# Reading mutations in a minibinder against RusA

The target is the crossover junction endodeoxyribonuclease RusA, from Pseudomonadota: MKNGSLKAVFKDYLNTEHGAGKTKMKQNKIILPYPNPVLMPNRKHGRHWASVQQAKVKARQEAFLLSGSLNYTGGGLKITFYTPDARKRDLDNLLAAMKPALDGMAKAIGVDDAQFRPLLIDKVKAESRKDARVEIELMGQPENE

The starting design is a 63-residue minibinder: NELFDLLKEGVIEFRKEGISDKDILQIIRRFMSMLLSQGRVKDPQELFNIYERVVEFMEEQEQ

Modelled complex:
Amino acid sequence: MKNGSLKAVFKDYLNTEHGAGKTKMKQNKIILPYPNPVLMPNRKHGRHWASVQQAKVKARQEAFLLSGSLNYTGGGLKITFYTPDARKRDLDNLLAAMKPALDGMAKAIGVDDAQFRPLLIDKVKAESRKDARVEIELMGQPENE
Amino acid sequence: NELFDLLKEGVIEFRKEGISDKDILQIIRRFMSMLLSQGRVKDPQELFNIYERVVEFMEEQEQ
């Protein structure tokens, strides 16, 4: 018996996510690729401009698809950069490099990215270069009042 | 193209079930996110190209 009919897998996925309808399934965290270095603010030239635009498009598309599992209900983001090495990296440059991905995420969720408040950003050296990544975690709605 | 044909059939079925086009597209994006995470597709641009073709298909059927 062959496992892996895409139609059967798709239907099973839907039954898990929507068919029962009674169990809330929340995804509060996604993992994105570490930003392409060409997206850092000081990496632009004429020919590199086209390469920068291609990198922006790719980052937006990746985040758009990968954010399909998020259940955003408002609030801020915790963004953790797992860096590929011990080189000093400014958090503001890393955050700027994430702009296309945050745009893609916002589109997937159906909100303006200005609604992501507050932003908590930090960086940690990854265990290895292949583990370099960005983790975005929803902070959730505040339990205030 | 096999994924595209599957998704087209899925759109037709979901519409018969009364699921809105907006919700259908959200379901498709979540499915594509799963395909990426399981390594069944390596290139996210390939999935996005298929996604755009599905959107185009849905718009053509509406007209």

The site lies mainly on two helical stretches of the target, Leu6 to Glu17 and Lys58 to Gly68, which mix aromatic, aliphatic and polar side chains. All structures and binding outcomes here are computed, not measured.

Each variant is made from the baseline, the best design so far, and mutations always refer to the binder. The first baseline is the starting design, which cannot be placed reliably on the target.

## 1. L47Y/Y51L

Consider L47Y/Y51L in helix 3: does it raise, lower or preserve binding? It lowers predicted binding. An aliphatic and an aromatic side chain trade places, but neither design has a dependable pose, so contacts cannot explain the loss.

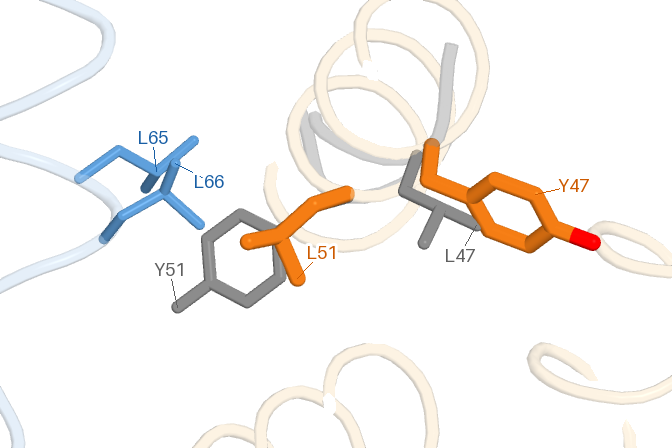
L47Y/Y51L near target Leu65 and Leu66, with the old binder laid onto the new pose, old side chains gray, new ones orange and target residues blue. In every panel, a dashed line is a polar contact in that particular model; the description keeps to bonds found in a majority of the models.

## 2. R40E

Following R40E, how does the binder compare with the baseline? It is predicted to bind comparably. Reversing this loop charge gives binder Glu40 a modelled salt bridge to target Lys2, but no clear advantage, so Arg40 stays.

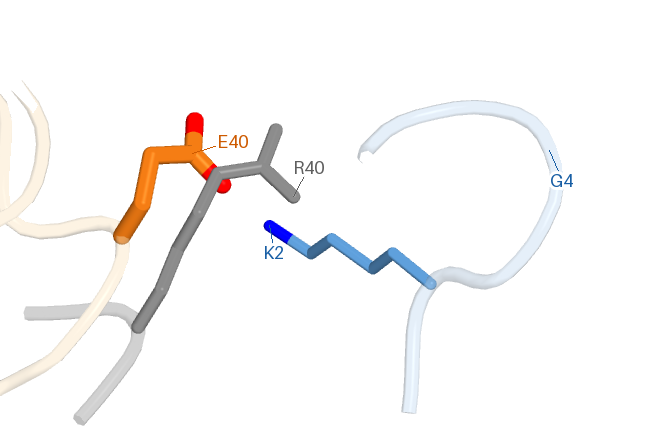
R40E with target Lys2 and Gly4.

## 3. S33I

Does binding get worse or better with S33I? Worse, the prediction says. A small polar residue in helix 2 becomes branched and hydrophobic. The bulk may be unwelcome, though without a reliable pose that is a guess.

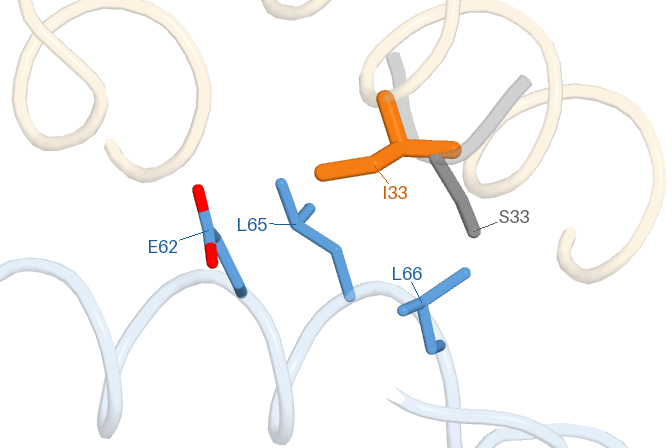
S33I with target Glu62, Leu65 and Leu66.

## 4. F31I

Before F31I goes on an order sheet, does it hurt binding? No, it is predicted to be essentially neutral. Helix 2 loses an aromatic ring, and the binder's placement remains too uncertain to interpret. Phe31 stays.

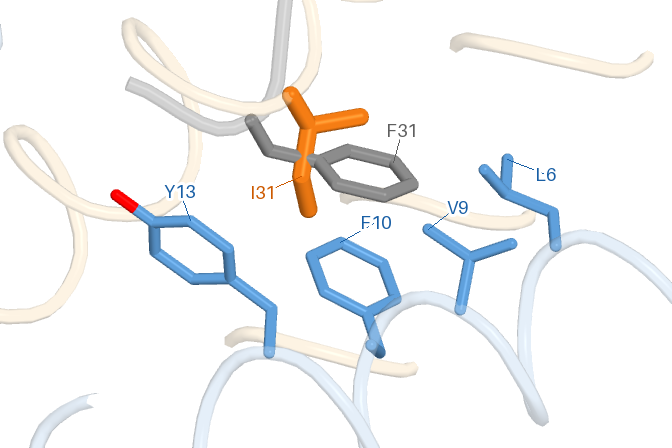
F31I with target Leu6, Val9, Phe10 and Tyr13.

## 5. G10A

Does G10A raise, lower or preserve binding? It raises predicted binding and joins the baseline. The binder now has a credible pose, with Ala10 in helix 1 resting against target Phe10. Alanine offers the ring a methyl group and favors a helix more than glycine does; either effect could contribute.

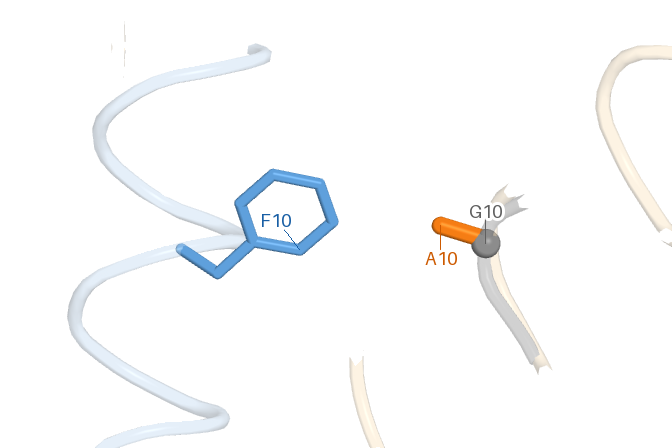
G10A beside target Phe10, with the old binder laid onto the new pose.

## 6. Q45T/F48Y

How does the binder compare with the baseline after Q45T/F48Y? It is predicted to bind better, and both helix 3 mutations carry forward. Binder Gln45 lies against target Gln61, whereas Thr45 hydrogen-bonds to it. Tyr48 keeps the phenylalanine's contacts with target Gln61 and Phe64. The new hydrogen bond may help, even as binder Arg30 loses a salt bridge to target Glu17, but neither mutation is tested alone.

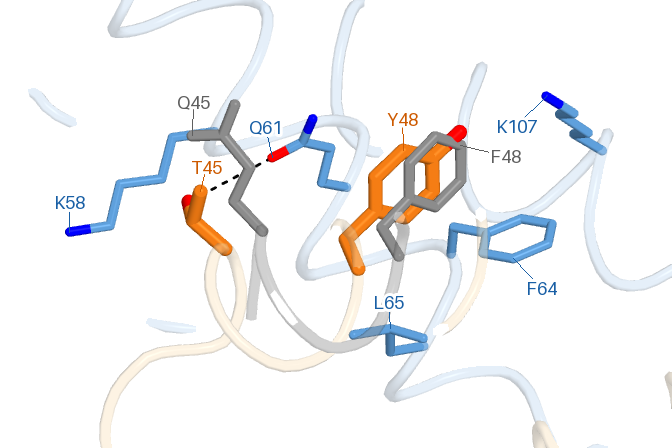
Q45T/F48Y with target Gln61, Phe64 and Lys107.

## 7. F31M/Y48E

Is binding worse or better with F31M/Y48E? Far worse, by prediction, and the pose becomes uncertain. In the baseline, binder Phe31 nestles among target Val9, Phe10 and Tyr13, while Tyr48 meets target Gln61 and Phe64. Removing both rings and adding a charge near a hydrophobic surface plausibly undermines both patches, though the blame cannot be divided.

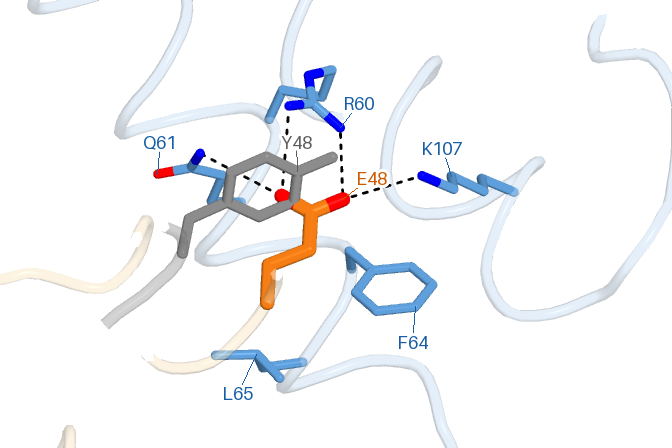
Y48E with target Gln61, Phe64 and Lys107.

## 8. I27R

Would I27R hurt binding? No, its predicted effect is about neutral, and it is not kept. This helix 2 position retains its backbone hydrogen bond to target Tyr13, while its packing shifts from target Tyr13 and His18 to Thr23. The particular side chain seems to matter little.

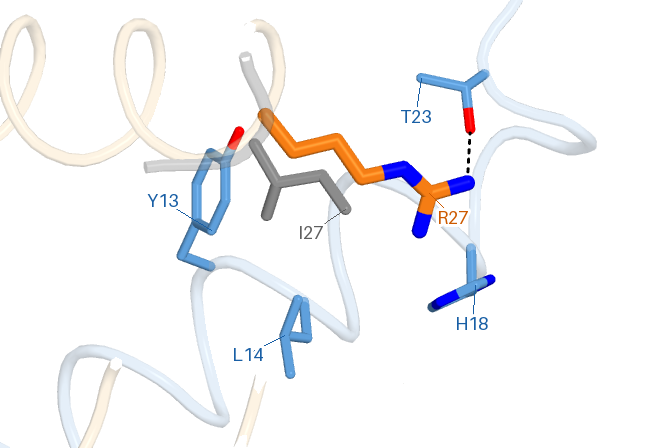
I27R with target Tyr13, His18 and Thr23.

## 9. R30M/P44K

Consider R30M/P44K: is binding raised, lowered or preserved? Predicted binding falls sharply, and no trustworthy pose remains. In the baseline, binder Arg30 touches target Tyr13 and Lys24, and Pro44 touches target Lys58 and Glu62. Lysine at 44 removes a rigid residue early in helix 3 and might repel target Lys58, but either mutation could be responsible.

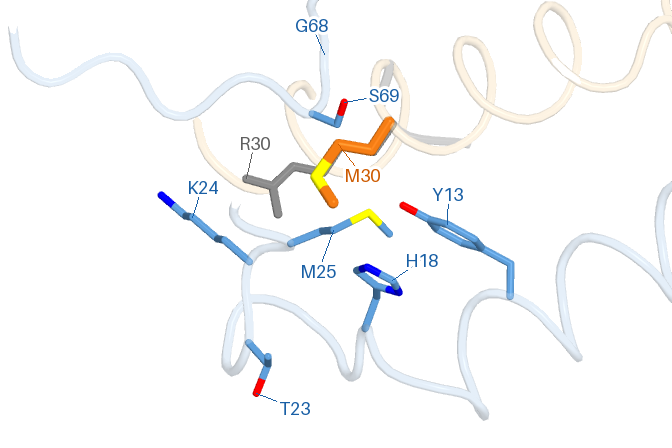
R30M with target Tyr13, Lys24 and Gly68.

## 10. R29I/S33G

Following R29I/S33G, how does the binder compare? It is predicted to bind far better and becomes the baseline. In helix 2, binder Arg29 contacts target Phe64, while Ile29 reaches both Phe64 and Leu65, a good hydrophobic match. Binder Ser33 sits against target Leu66, whereas Gly33 only grazes Leu65 and Leu66.

A smaller residue at 33 may let the helices settle together, which would also fit the loss with S33I. The two mutations' separate contributions remain unknown.

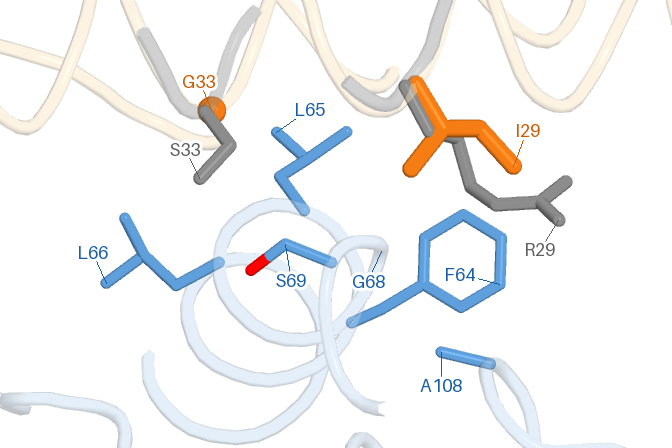
R29I/S33G with target Phe64, Leu65 and Leu66.

## 11. Q26R

Does Q26R make binding worse or better? Most likely neither, according to the prediction. Binder Gln26 in helix 2 scarcely reaches target Gly68 and Ala108. Arg26 hydrogen-bonds to the backbone of target Leu70, but at the rim such a bond may merely replace one with water.

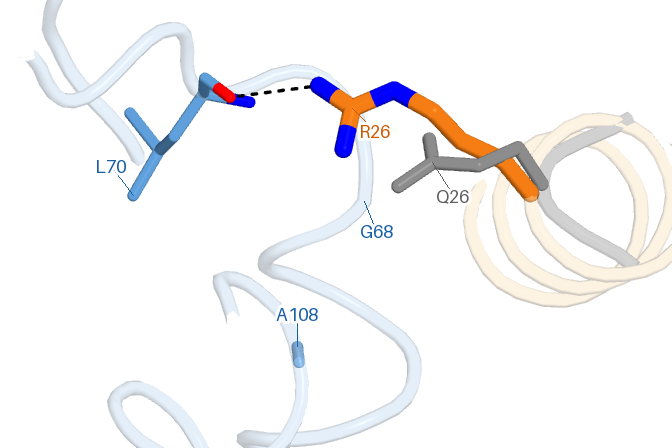
Q26R with target Gly68, Leu70 and Ala108.

## 12. Q26R/R30I

Before ordering Q26R/R30I, should you expect it to hurt binding? No, it is computed to be essentially neutral. Binder Arg26 now lies against target Met25, Gly68 and Ile109 and bonds to the target backbone. Ile30 keeps Arg30's packing with target Tyr13 and Gly68, but gives up a salt bridge to Glu17 and a hydrogen bond to Gly68. It also removes a positive charge near target Lys26, so gains and losses may cancel.

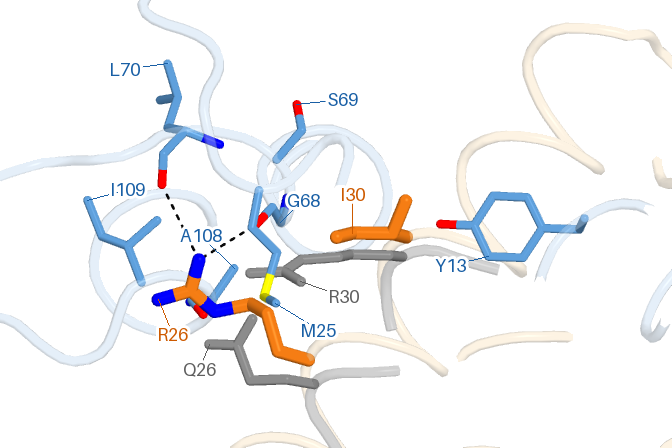
Q26R/R30I with target Tyr13, Met25, Gly68 and Leu70.

## 13. S37K/R40Y

Does S37K/R40Y raise, lower or preserve binding? It preserves predicted binding. Binder Lys37 meets target Leu66 more fully than serine does, and Tyr40 adds target Lys2 and Asn3 to the existing Val9 contact. Meanwhile, binder Ile27 and Arg30 lose their packing against target Tyr13, perhaps offsetting those additions.

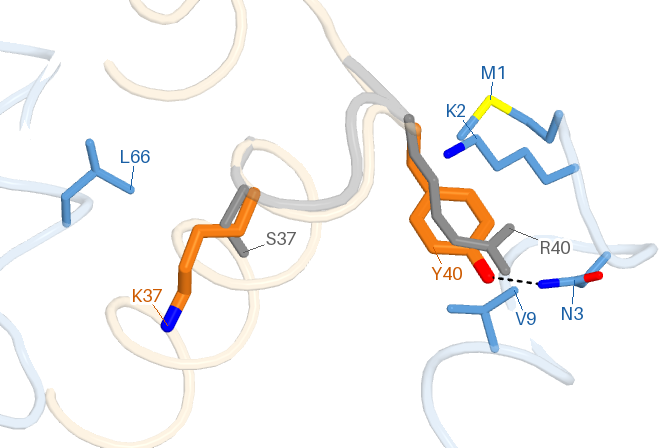
S37K/R40Y with target Lys2, Asn3, Val9 and Leu66.

## 14. I29L/P44R

How does I29L/P44R compare with the baseline? It is predicted to bind far worse. Binder Leu29 keeps target Phe64 and Leu65 and adds Gly68 and Ala108, while Arg44 keeps target Glu62 but loses Lys58. This is another large loss in which Pro44 becomes a positive residue. That casts suspicion on position 44, though the altered shape at 29 may also matter.

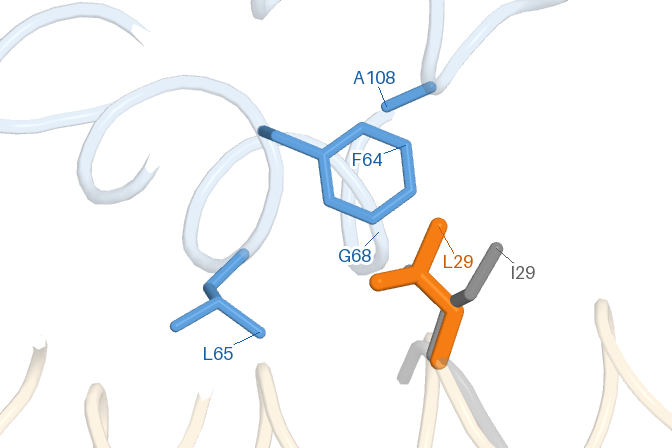
I29L with target Phe64, Leu65, Gly68 and Ala108.

## 15. R40Y

Is binding worse or better with R40Y alone? Probably neither, as modelled. Tyrosine touches target Val9 just as arginine does. Binder Ile27 and Arg30 again lose contacts with target Tyr13, and the contacts do not explain why this costs so little.

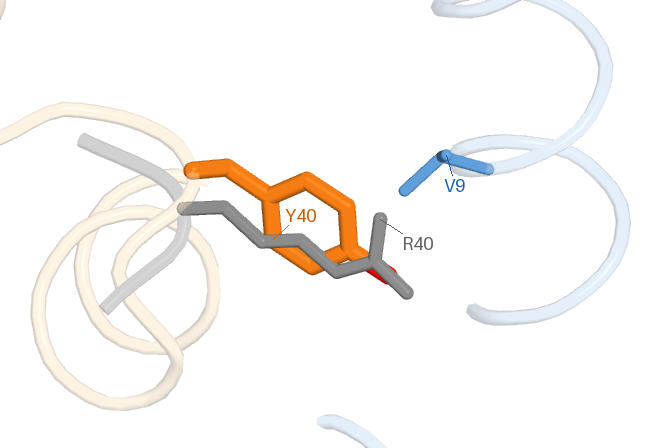
R40Y beside target Val9.

## 16. S37K

Would ordering S37K alone mean sacrificing binding? No, predicted binding is about the same. The longer side chain in helix 2 turns a glancing contact with target Leu66 into a fuller one, apparently worth little. The baseline stands.

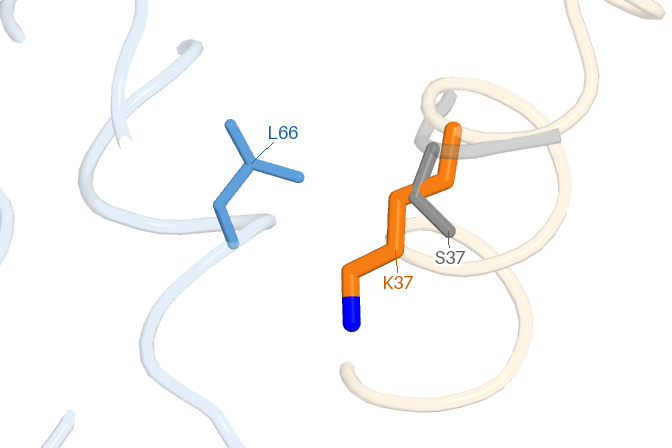
S37K beside target Leu66.

## 17. L47V

Consider L47V: does it raise, lower or preserve binding? It lowers predicted binding. Both side chains contact target Leu65, but valine is shorter and less suited to a helix. Elsewhere, binder Leu7 leaves target Phe10, while binder Phe31 and Leu35 gain contact with target Leu6, suggesting a less favorable seating of the helices.

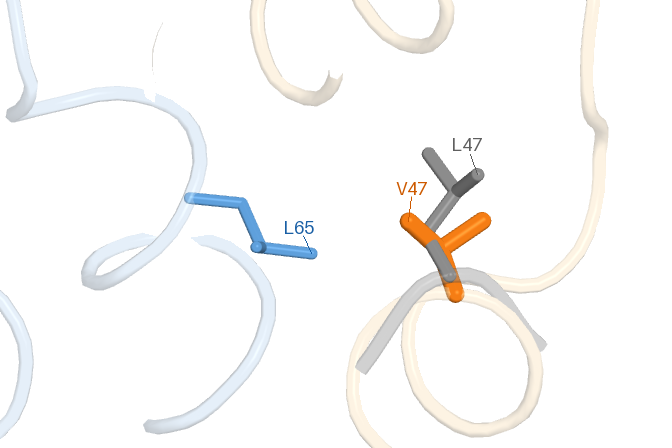
L47V beside target Leu65.

## 18. Q26R/I27R

Following Q26R/I27R, how does the binder compare with the baseline? It is expected to bind comparably, and neither mutation is kept. Binder Arg26 only brushes the target. Arg27 retains the backbone hydrogen bond to target Tyr13 but shifts its packing to Ala20. Binder Leu35 gains contact with target Leu6, and Phe31 loses its backbone bond to Tyr13. Positions 26 and 27 again appear tolerant.

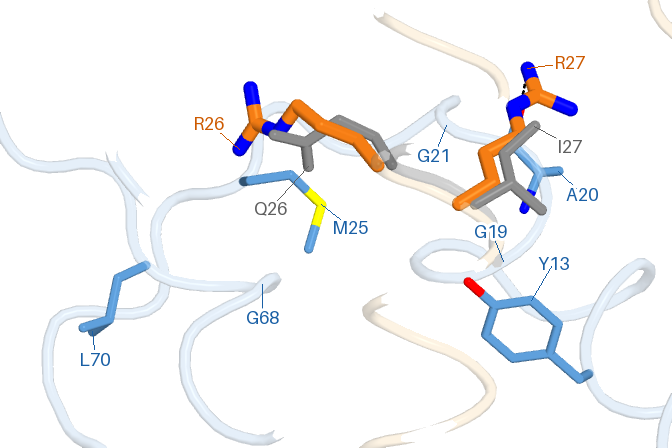
Q26R/I27R with target Tyr13, Ala20, Met25 and Gly68.

## What the target wants from a binder

The best design is variant 10, which carries G10A/R29I/S33G/Q45T/F48Y: NELFDLLKEAVIEFRKEGISDKDILQIIIRFMGMLLSQGRVKDPTELYNIYERVVEFMEEQEQ

It has a confidently modelled interface and is predicted to bind far better than the start.

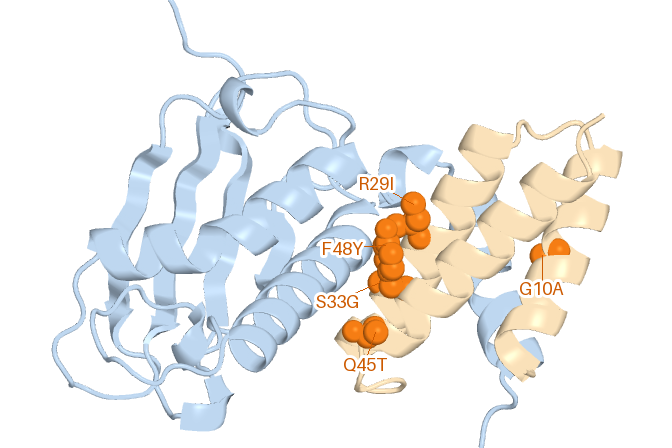
The final complex, with the target pale blue, the binder pale orange and side chains that differ from the start as orange spheres.

The predictions favor hydrophobic coverage of two patches. Around target Phe10 and Tyr13, that means a small Ala10 alongside binder Leu6, Leu7, Phe31 and Met34. Around target Phe64, Leu65 and Leu66, it means aliphatic binder Ile29, Leu36 and Leu47, aromatic Tyr48 and Tyr51, and minimal bulk at 33. At the polar border, binder Thr45 and Tyr48 hydrogen-bond to target Gln61 and Lys107, respectively.

Binder positions 26, 27, 37 and 40 tolerate the substitutions tried, but extra contacts there bring no clear predicted gain. The predictions argue against isoleucine at 33 and valine at 47. On the less certain evidence of paired mutations, they also argue against swapping residues 47 and 51, removing the rings at 31 and 48 together, or replacing Pro44 with a long, positive side chain.